The target is a peroxiredoxin from Planctomycetia.

Target sequence: MNPNASLAPRDSLIPLGAQAPDFVLDTQTRGQTWRLSDHLKSGEAVLSFFPFAFTGVCTSEMQCITAELERLGDRQAQAVGISGDSGPALKAWADQLGLRHTLLSDAHRSVCRAYGLYWPELNVAWRGTVVVGANGRVRWAQKRQIPAAFNPDELLAALA

Starting binder sequence: PTPLEREKERLVALFYRDRDALVELARNLKSPEAKRAYEAKFEESEARFAQILDVIERIAAEQ

The predicted pose of the binder on its target:
Amino acid sequence: MNPNASLAPRDSLIPLGAQAPDFVLDTQTRGQTWRLSDHLKSGEAVLSFFPFAFTGVCTSEMQCITAELERLGDRQAQAVGISGDSGPALKAWADQLGLRHTLLSDAHRSVCRAYGLYWPELNVAWRGTVVVGANGRVRWAQKRQIPAAFNPDELLAALA
Amino acid sequence: PTPLEREKERLVALFYRDRDALVELARNLKSPEAKRAYEAKFEESEARFAQILDVIERIAAEQ
């Protein structure tokens, strides 16, 4: 069953000001789900899309985002990582890293497609980050080249 | 499919096998031997991903 089957795909990155499509995905924790609209009641969401767990670039990016959010101290935004990896694969990767943030399994690729971050050549999410404000609208979005180093400055400014 | 597209498919299949191995190795990193096996596989996987990116760029350049 794909609870996100009705989401409309996009050909390009979701624009600033757009209504963020609501979705629900399994987390890396068996039996646990995560719904965007539930979490927006508590603040903003940082949706970090990436193609594959267990790659150096994606590992570095998630560690950087985690460290910067923890440094801020005030949890005005919740960061989640999203890829097409299975929950068990995400769990193993998170455990190896000591990563405490929620990771979401976009098994059907419906969510990355709806956010304009689908990579058709490999059938996975592209590398990008979308900040959704508590009002459900996109406040900031960035699609990054796969090998590019992650610079958190623009993300942190958007969270301000 | 073109010769580059066939090479991409071959590399992607091998890359998915690399990742399956990494998941299994990551379950049990208790010994120095297990840690070395994980690190060796991680390096192989990283090298293969770089090859895949290169092939994807070369395919795009032919179009």
């Amino acid at each position: 069953m794909n609870p996100n089957a009705s989401l409309a795909p996009r050909d390009s990155l979701i624009p600033l000001g757009a209504q963020a499509p609501d979705f629900v995905l399994d987390t890396q924790t068996r039996g646990q789900t995560w719904r965007l609209s539930d979490h927006l009641k508590s603040g903003e969401a940082v949706l970090s899309f990436f193609p594959f767990a267990f790659t150096g670039v994606c590992t570095s990016e998630m560690q950087c985002i985690t460290a910067e959010l923890e440094r801020l101290g005030d949890r005005q935004a919740q960061a989640v990582g999203i890829s097409g990896d299975s929950g068990p694969a995400l769990k193993a990767w998170a455990d190896q890293l000591g990563l405490r943030h929620t990771l979401l399994s976009d098994a059907h690729r419906s969510v990355c497609r709806a956010y304009g971050l689908y990579w058709p050549e490999l059938n996975v999410a592209w590398r990008g980050t979308v900040v959704v404000g508590a009002n459900g609208r996109v406040r900031w979005a960035q699609k990054r080249q796969i090998p590019a180093a992650f610079n958190p400055d623009e993300l942190l400014a958007a969270l301000a | 499919p073109t010769p580059l597209e066939r090479e991409k498919e071959r590399l992607v299949a091998l890359f998915y096998r690399d990742r399956d191995a990494l998941v299994e190795l990551a379950r049990n990193l208790k010994s120095p031997e297990a840690k070395r096996a994980y690190e060796a596989k991680f390096e192989e996987s990283e090298a293969r991903f770089a090859q895949i990116l290169d092939v994807i760029e070369r395919i795009a350049a032919e179009q």

All structures were computer models, and every effect on binding was predicted from them rather than measured.

## Step 1: R19N/E46D

Predicted binding strength for R19N/E46D was far higher than for the starting design, which had no reliable docked position. In helix 1, binder Asn19 grazed target Ala53, Phe54 and Asp85; in helix 2, Asp46 hydrogen-bonded to the backbone of target Gly56. Shorter side chains may have allowed a closer approach, though neither edit was tested alone. This became the current lead.

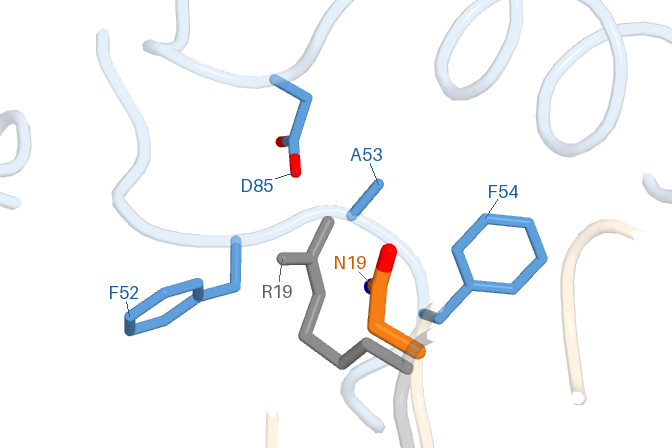
R19N beside target Ala53, Phe54 and Asp85, with the old side chain gray, the new one orange and target residues blue. These views use one predicted model apiece and draw its polar contacts as dashes; some don't hold up in repeat predictions, and the text doesn't count them.

## Step 2: Y38F

With Y38F, the binder was expected to bind less avidly than the current lead. Its helix 2 ring still lay against target Phe54 and Gln96 but, lacking a hydroxyl, no longer hydrogen-bonded to Gln96. That loss apparently outweighed contacts gained by binder Phe42 and Ser45.

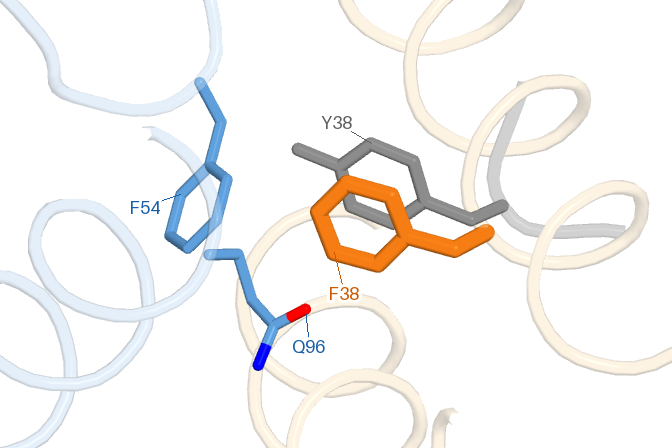
Y38F with target Phe54 and Gln96.

## Step 3: A26M/D46E

The A26M/D46E variant was predicted to bind far less tightly, and could not be docked with confidence. Binder Ala26, in helix 1, had rested against target Phe54, and Asp46 had bonded to the target backbone. Either longer replacement could have spoiled a close fit.

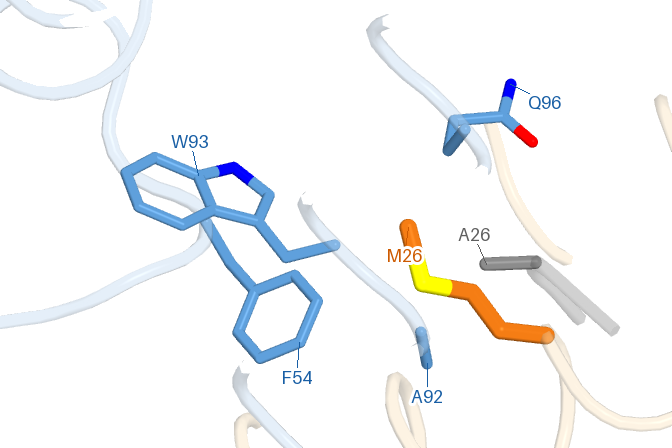
A26M with target Phe54, Ala92, Trp93 and Gln96.

## Step 4: F15P

Under F15P, the modelled interaction was strongly disfavoured, and no dependable binding mode remained. Binder Phe15 had packed against target Phe52 and Thr55. Proline removed that aromatic surface and, having no backbone NH, probably disturbed helix 1 too.

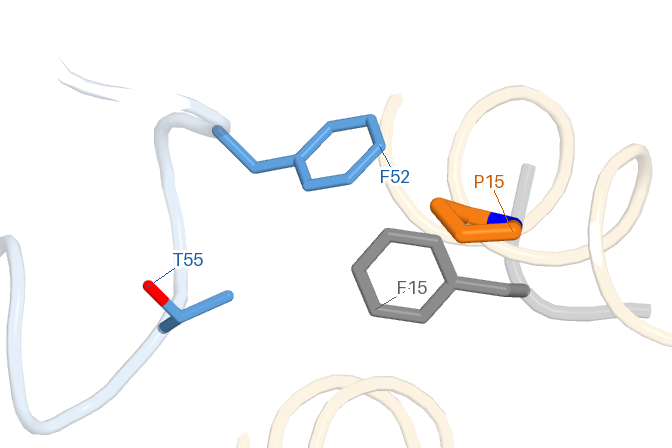
F15P with target Phe52 and Thr55.

## Step 5: K8L/S45G

Variant K8L/S45G was predicted to lower affinity. Binder Lys8, in helix 1, had brushed target Glu121; leucine brushed both Glu121 and Leu122. Neither serine nor glycine at binder position 45 held a lasting contact. Losing a positive charge near glutamate, or loosening helix 2 with glycine, may have been responsible.

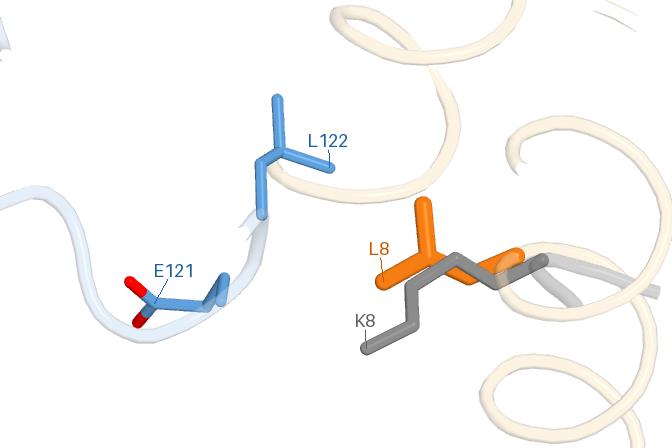
K8L with target Glu121 and Leu122.

## Step 6: K8L/F15L

Computed binding strength for K8L/F15L fell below that of the current lead. Binder Leu8 stayed at the fringe of target Glu121, while Leu15 kept the contact with target Phe52 but lost Thr55. Leucine perhaps covered too little of this patch, although K8L could also have contributed.

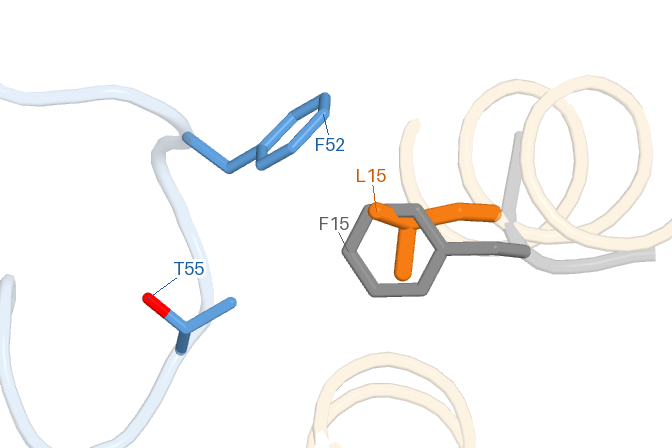
F15L with target Phe52 and Thr55.

## Step 7: V23P/Y38K

With V23P/Y38K, the binder was expected to bind far less avidly, and its placement became uncertain. Binder Val23 had touched target Phe54 and Ala89, while Tyr38 had engaged Phe54 and Gln96. A proline within helix 1 and a charge replacing the ring were both plausible causes.

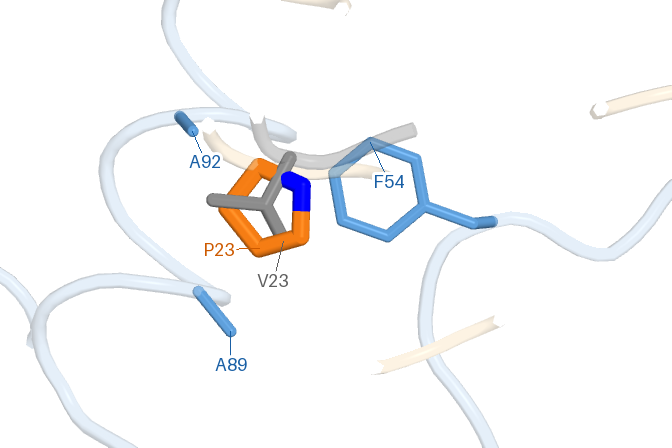
V23P with target Phe54, Ala89 and Ala92.

## Step 8: F42M

The F42M variant was predicted to bind much less tightly. Binder Phe42, in helix 2, had spanned target Phe54, Thr55 and Gly56, whereas methionine reached only Phe54. Hydrophobicity alone seemed insufficient: a broad, flat ring probably matched this loop better than a flexible chain.

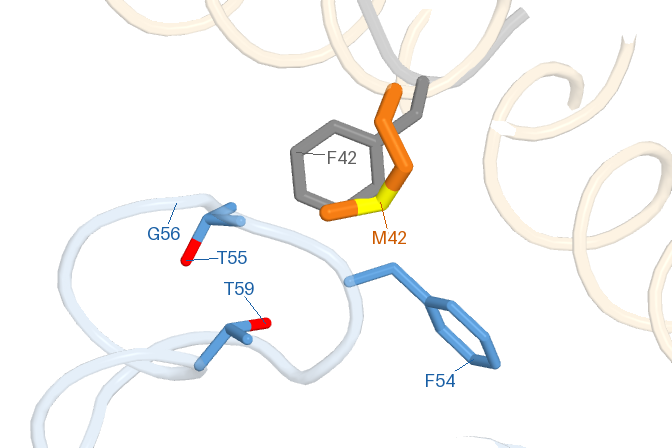
F42M with target Phe54, Thr55, Gly56 and Thr59.

## Step 9: N19R/L29A

Under N19R/L29A, the computed interaction was heavily disfavoured, leaving no trustworthy docked arrangement. Bulky arginine returned to binder position 19, and the binder's loop lost Leu29, which had leaned on target Gln96. The result echoed the starting design, but could not be assigned to arginine alone.

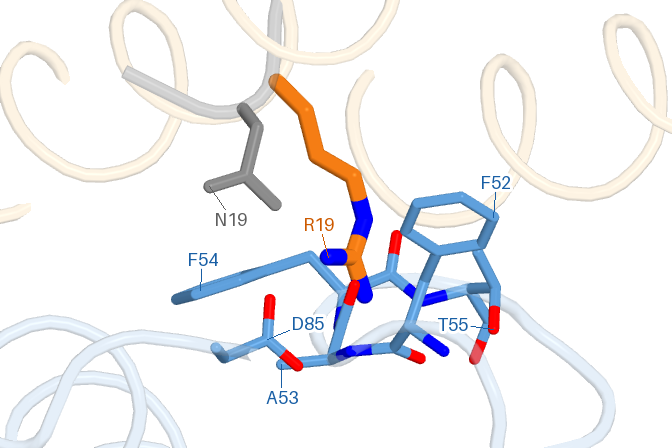
N19R, laid onto the earlier design's pose, with target Phe52, Ala53, Phe54, Thr55 and Asp85.

## Step 10: A26N/F42N

Variant A26N/F42N was predicted to reduce affinity. Binder residue 26 shifted from target Phe54 to Ala92, and Asn42 traded the ring's packing for a hydrogen bond to the Phe54 backbone. Binder Val23 and Tyr38 also left Phe54, and Tyr38 lost its bond to target Gln96. New contacts, including some elsewhere, apparently did not compensate for uncovering Phe54.

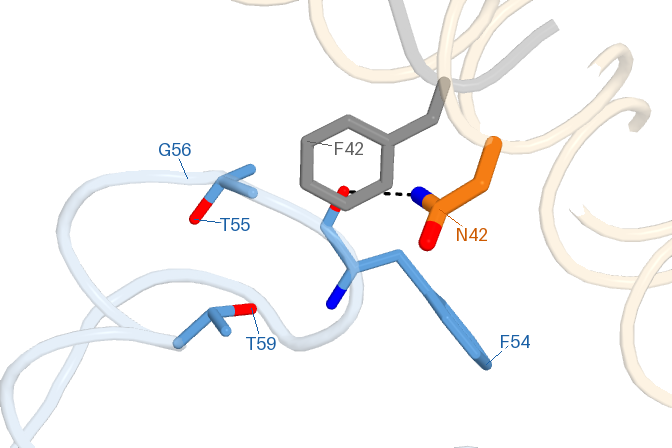
F42N with target Phe54, Thr55, Gly56 and Thr59.

## Step 11: Y38F/F42R

Predicted binding strength for Y38F/F42R was far below that of the current lead. Binder Phe38 again lacked the bond to target Gln96, and Arg42 only skimmed target Phe54 and Gly56. Since Y38F alone had cost less, the additional loss pointed to replacing Phe42 with a flexible, charged chain.

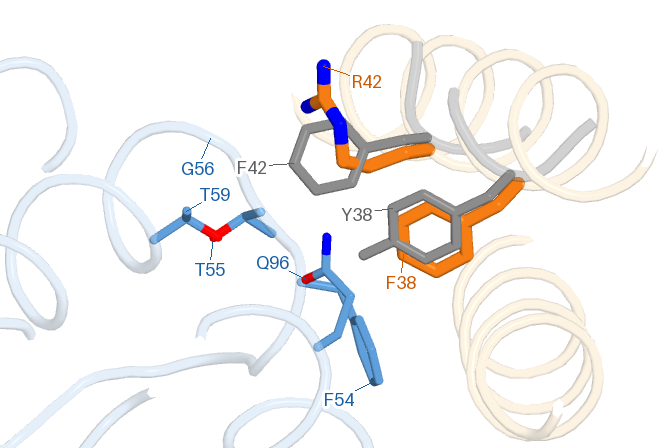
Y38F/F42R with target Phe54, Thr55, Gly56 and Gln96.

## Step 12: I56F

With I56F, the binder was expected to bind much less avidly, and the model could no longer place it reliably. Binder Ile56, late in helix 2, had nestled against target Glu121 and Leu122. The larger, rigid ring may not have fitted there.

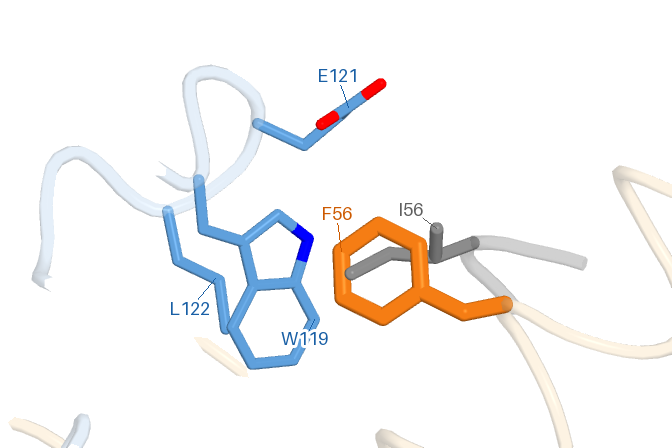
I56F with target Trp119, Glu121 and Leu122.

## Step 13: L22H

The L22H variant was predicted to bind less tightly. Histidine still met target Phe54 from helix 1, but binder Val23 lost Phe54, Tyr38 its bond to target Gln96, and Phe49 its contact with target Trp119. Despite gains elsewhere, a ring in place of leucine seemed to unsettle the surrounding fit.

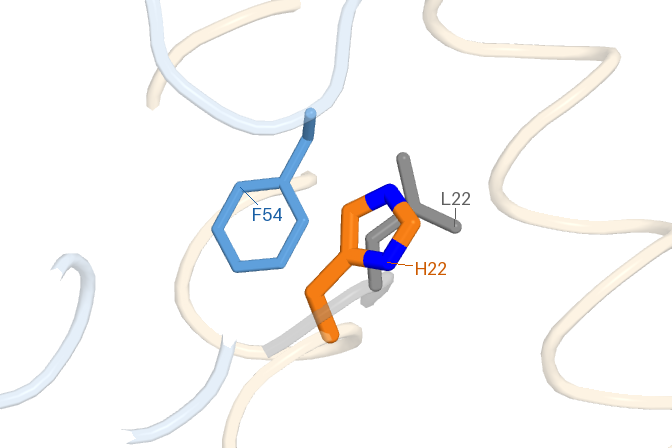
L22H with target Phe54.

## Step 14: V12A/I56V

Under V12A/I56V, the modelled interaction was strongly disfavoured. Binder position 12, in helix 1, lost a faint contact with target Leu122, while Val56 still packed against target Glu121 and Leu122. These small contact changes did not explain so large a drop.

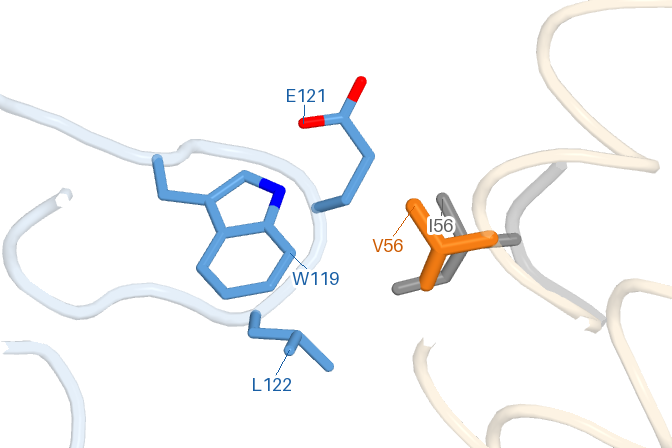
I56V with target Trp119, Glu121 and Leu122.

## Step 15: Y16G

Variant Y16G was predicted to weaken affinity. Binder Tyr16 had lain against target Phe52, whereas glycine made no persistent contact. The edit removed an aromatic pairing and may also have made helix 1 less stable.

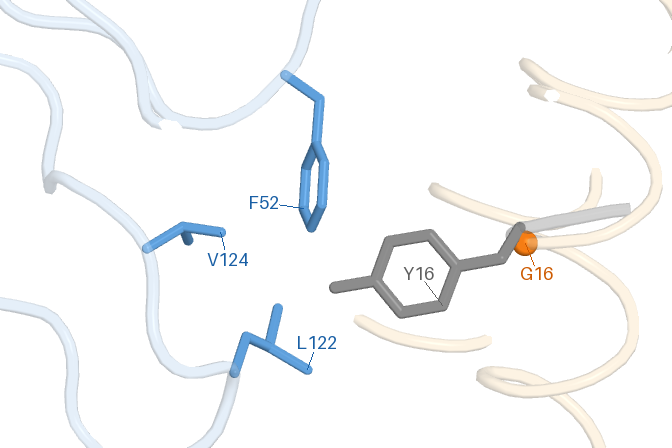
Y16G with target Phe52, Leu122 and Val124.

## Step 16: N19V

Computed binding strength for N19V was higher than for the current lead. Binder Val19 packed against target Phe54, which asparagine had only grazed. Binder Ser45 gained a bond to the Phe54 backbone and Asp46 a contact with target Thr55. Together these apparently outweighed losing the bond from binder Tyr38 to target Gln96. This variant became the current lead.

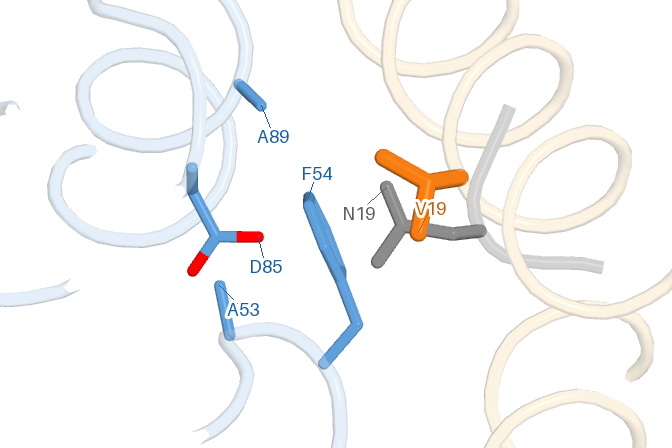
N19V with target Ala53, Phe54, Asp85 and Ala89.

## Step 17: V19Q/A34G

With V19Q/A34G, the binder was expected to bind far more avidly. Binder Gln19 exchanged valine's packing for a hydrogen bond to the backbone of target Ala53. Binder Ala26 packed against target Phe54 and Tyr38 regained its bond to target Gln96, though Ser45 lost its backbone bond. Glutamine's reach offered a plausible explanation, but an indirect effect of Gly34, in helix 2 and without stable target contact, could not be excluded. Both edits passed into the current lead.

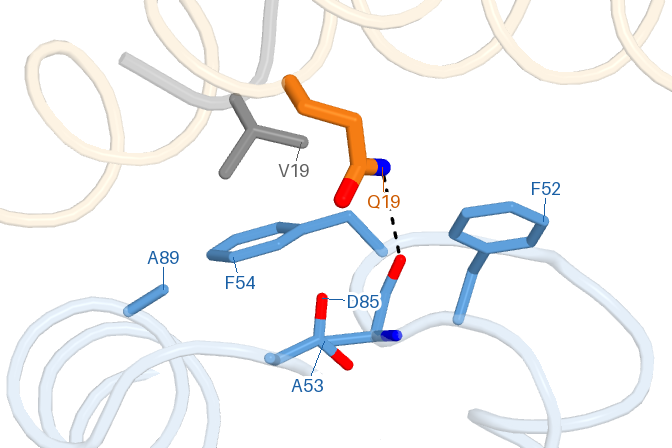
V19Q with target Phe52, Ala53, Phe54 and Asp85.

## Step 18: L22F/D46N

The L22F/D46N variant was predicted to bind far less tightly than the current lead. Binder Phe22 still touched target Phe54, and Asn46 kept aspartate's contacts while adding a bond to the Phe54 backbone. However, binder Val23 and Ala26 lost Phe54, and Lys8 lost a bond to the backbone of target Glu121. The ring may have crowded its neighbours, as histidine seemed to, though losing aspartate's charge could also have mattered.

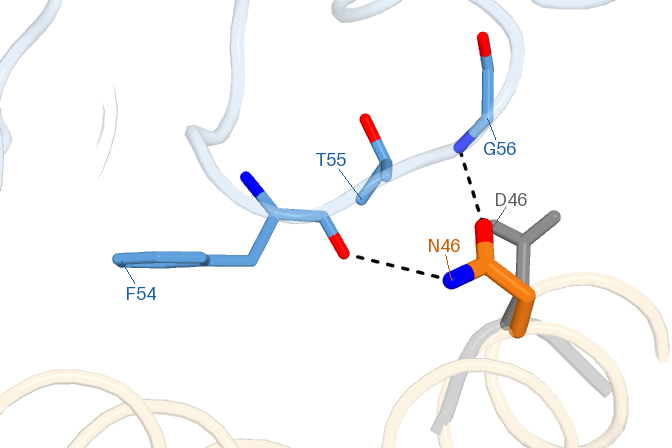
D46N with target Phe54, Thr55 and Gly56.

## What the target wants from a binder

The best design came from step 17. It carried R19Q/A34G/E46D relative to the start and had far stronger predicted binding, with a confidently modelled interface.

Final binder sequence: PTPLEREKERLVALFYRDQDALVELARNLKSPEGKRAYEAKFEESDARFAQILDVIERIAAEQ

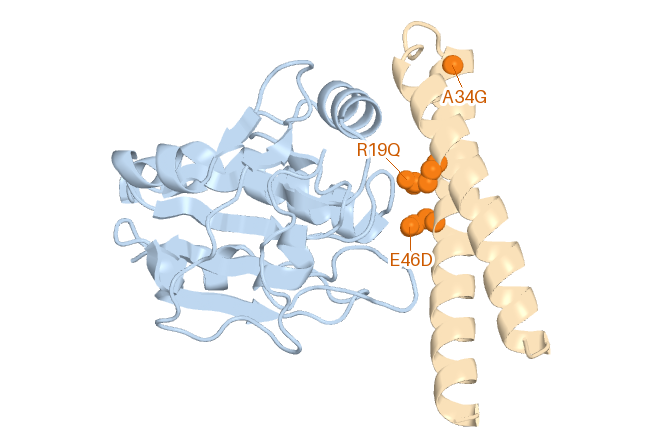
The final complex, with the target pale blue, the binder pale orange and side chains that differ from the start as orange spheres.

The predictions favoured a close, largely nonpolar fit around the target loop from Phe52 to Gly56. Binder Leu22, Val23, Ala26, Tyr38 and Phe42 enclosed target Phe54, while Phe15 and Tyr16 covered target Phe52. Aromatic rings were preferred at binder positions 15, 16, 38 and 42, aliphatic side chains at 22 and 23, and a small one at 26, though several of these preferences rested on paired edits.

The favoured polar groups on the binder were Gln19 and Asp46, bonding to the backbone of target Ala53 and Gly56, and the Tyr38 hydroxyl, bonding to target Gln96. At the other end, binder Lys8 bonded to the backbone of target Glu121, and Ile56 fitted against target Trp119, Glu121 and Leu122. Binder Phe49, Ile52 and Leu53 added hydrophobic packing nearby but were never varied.

The predictions argued against prolines within the binder's first helix, rings at positions 22 or 56, and replacing Phe42. Arginine at 19 and glutamate at 46 appeared only in designs that could not be docked reliably. Extra hydrogen bonds did not rescue variants that gave up packing around target Phe54.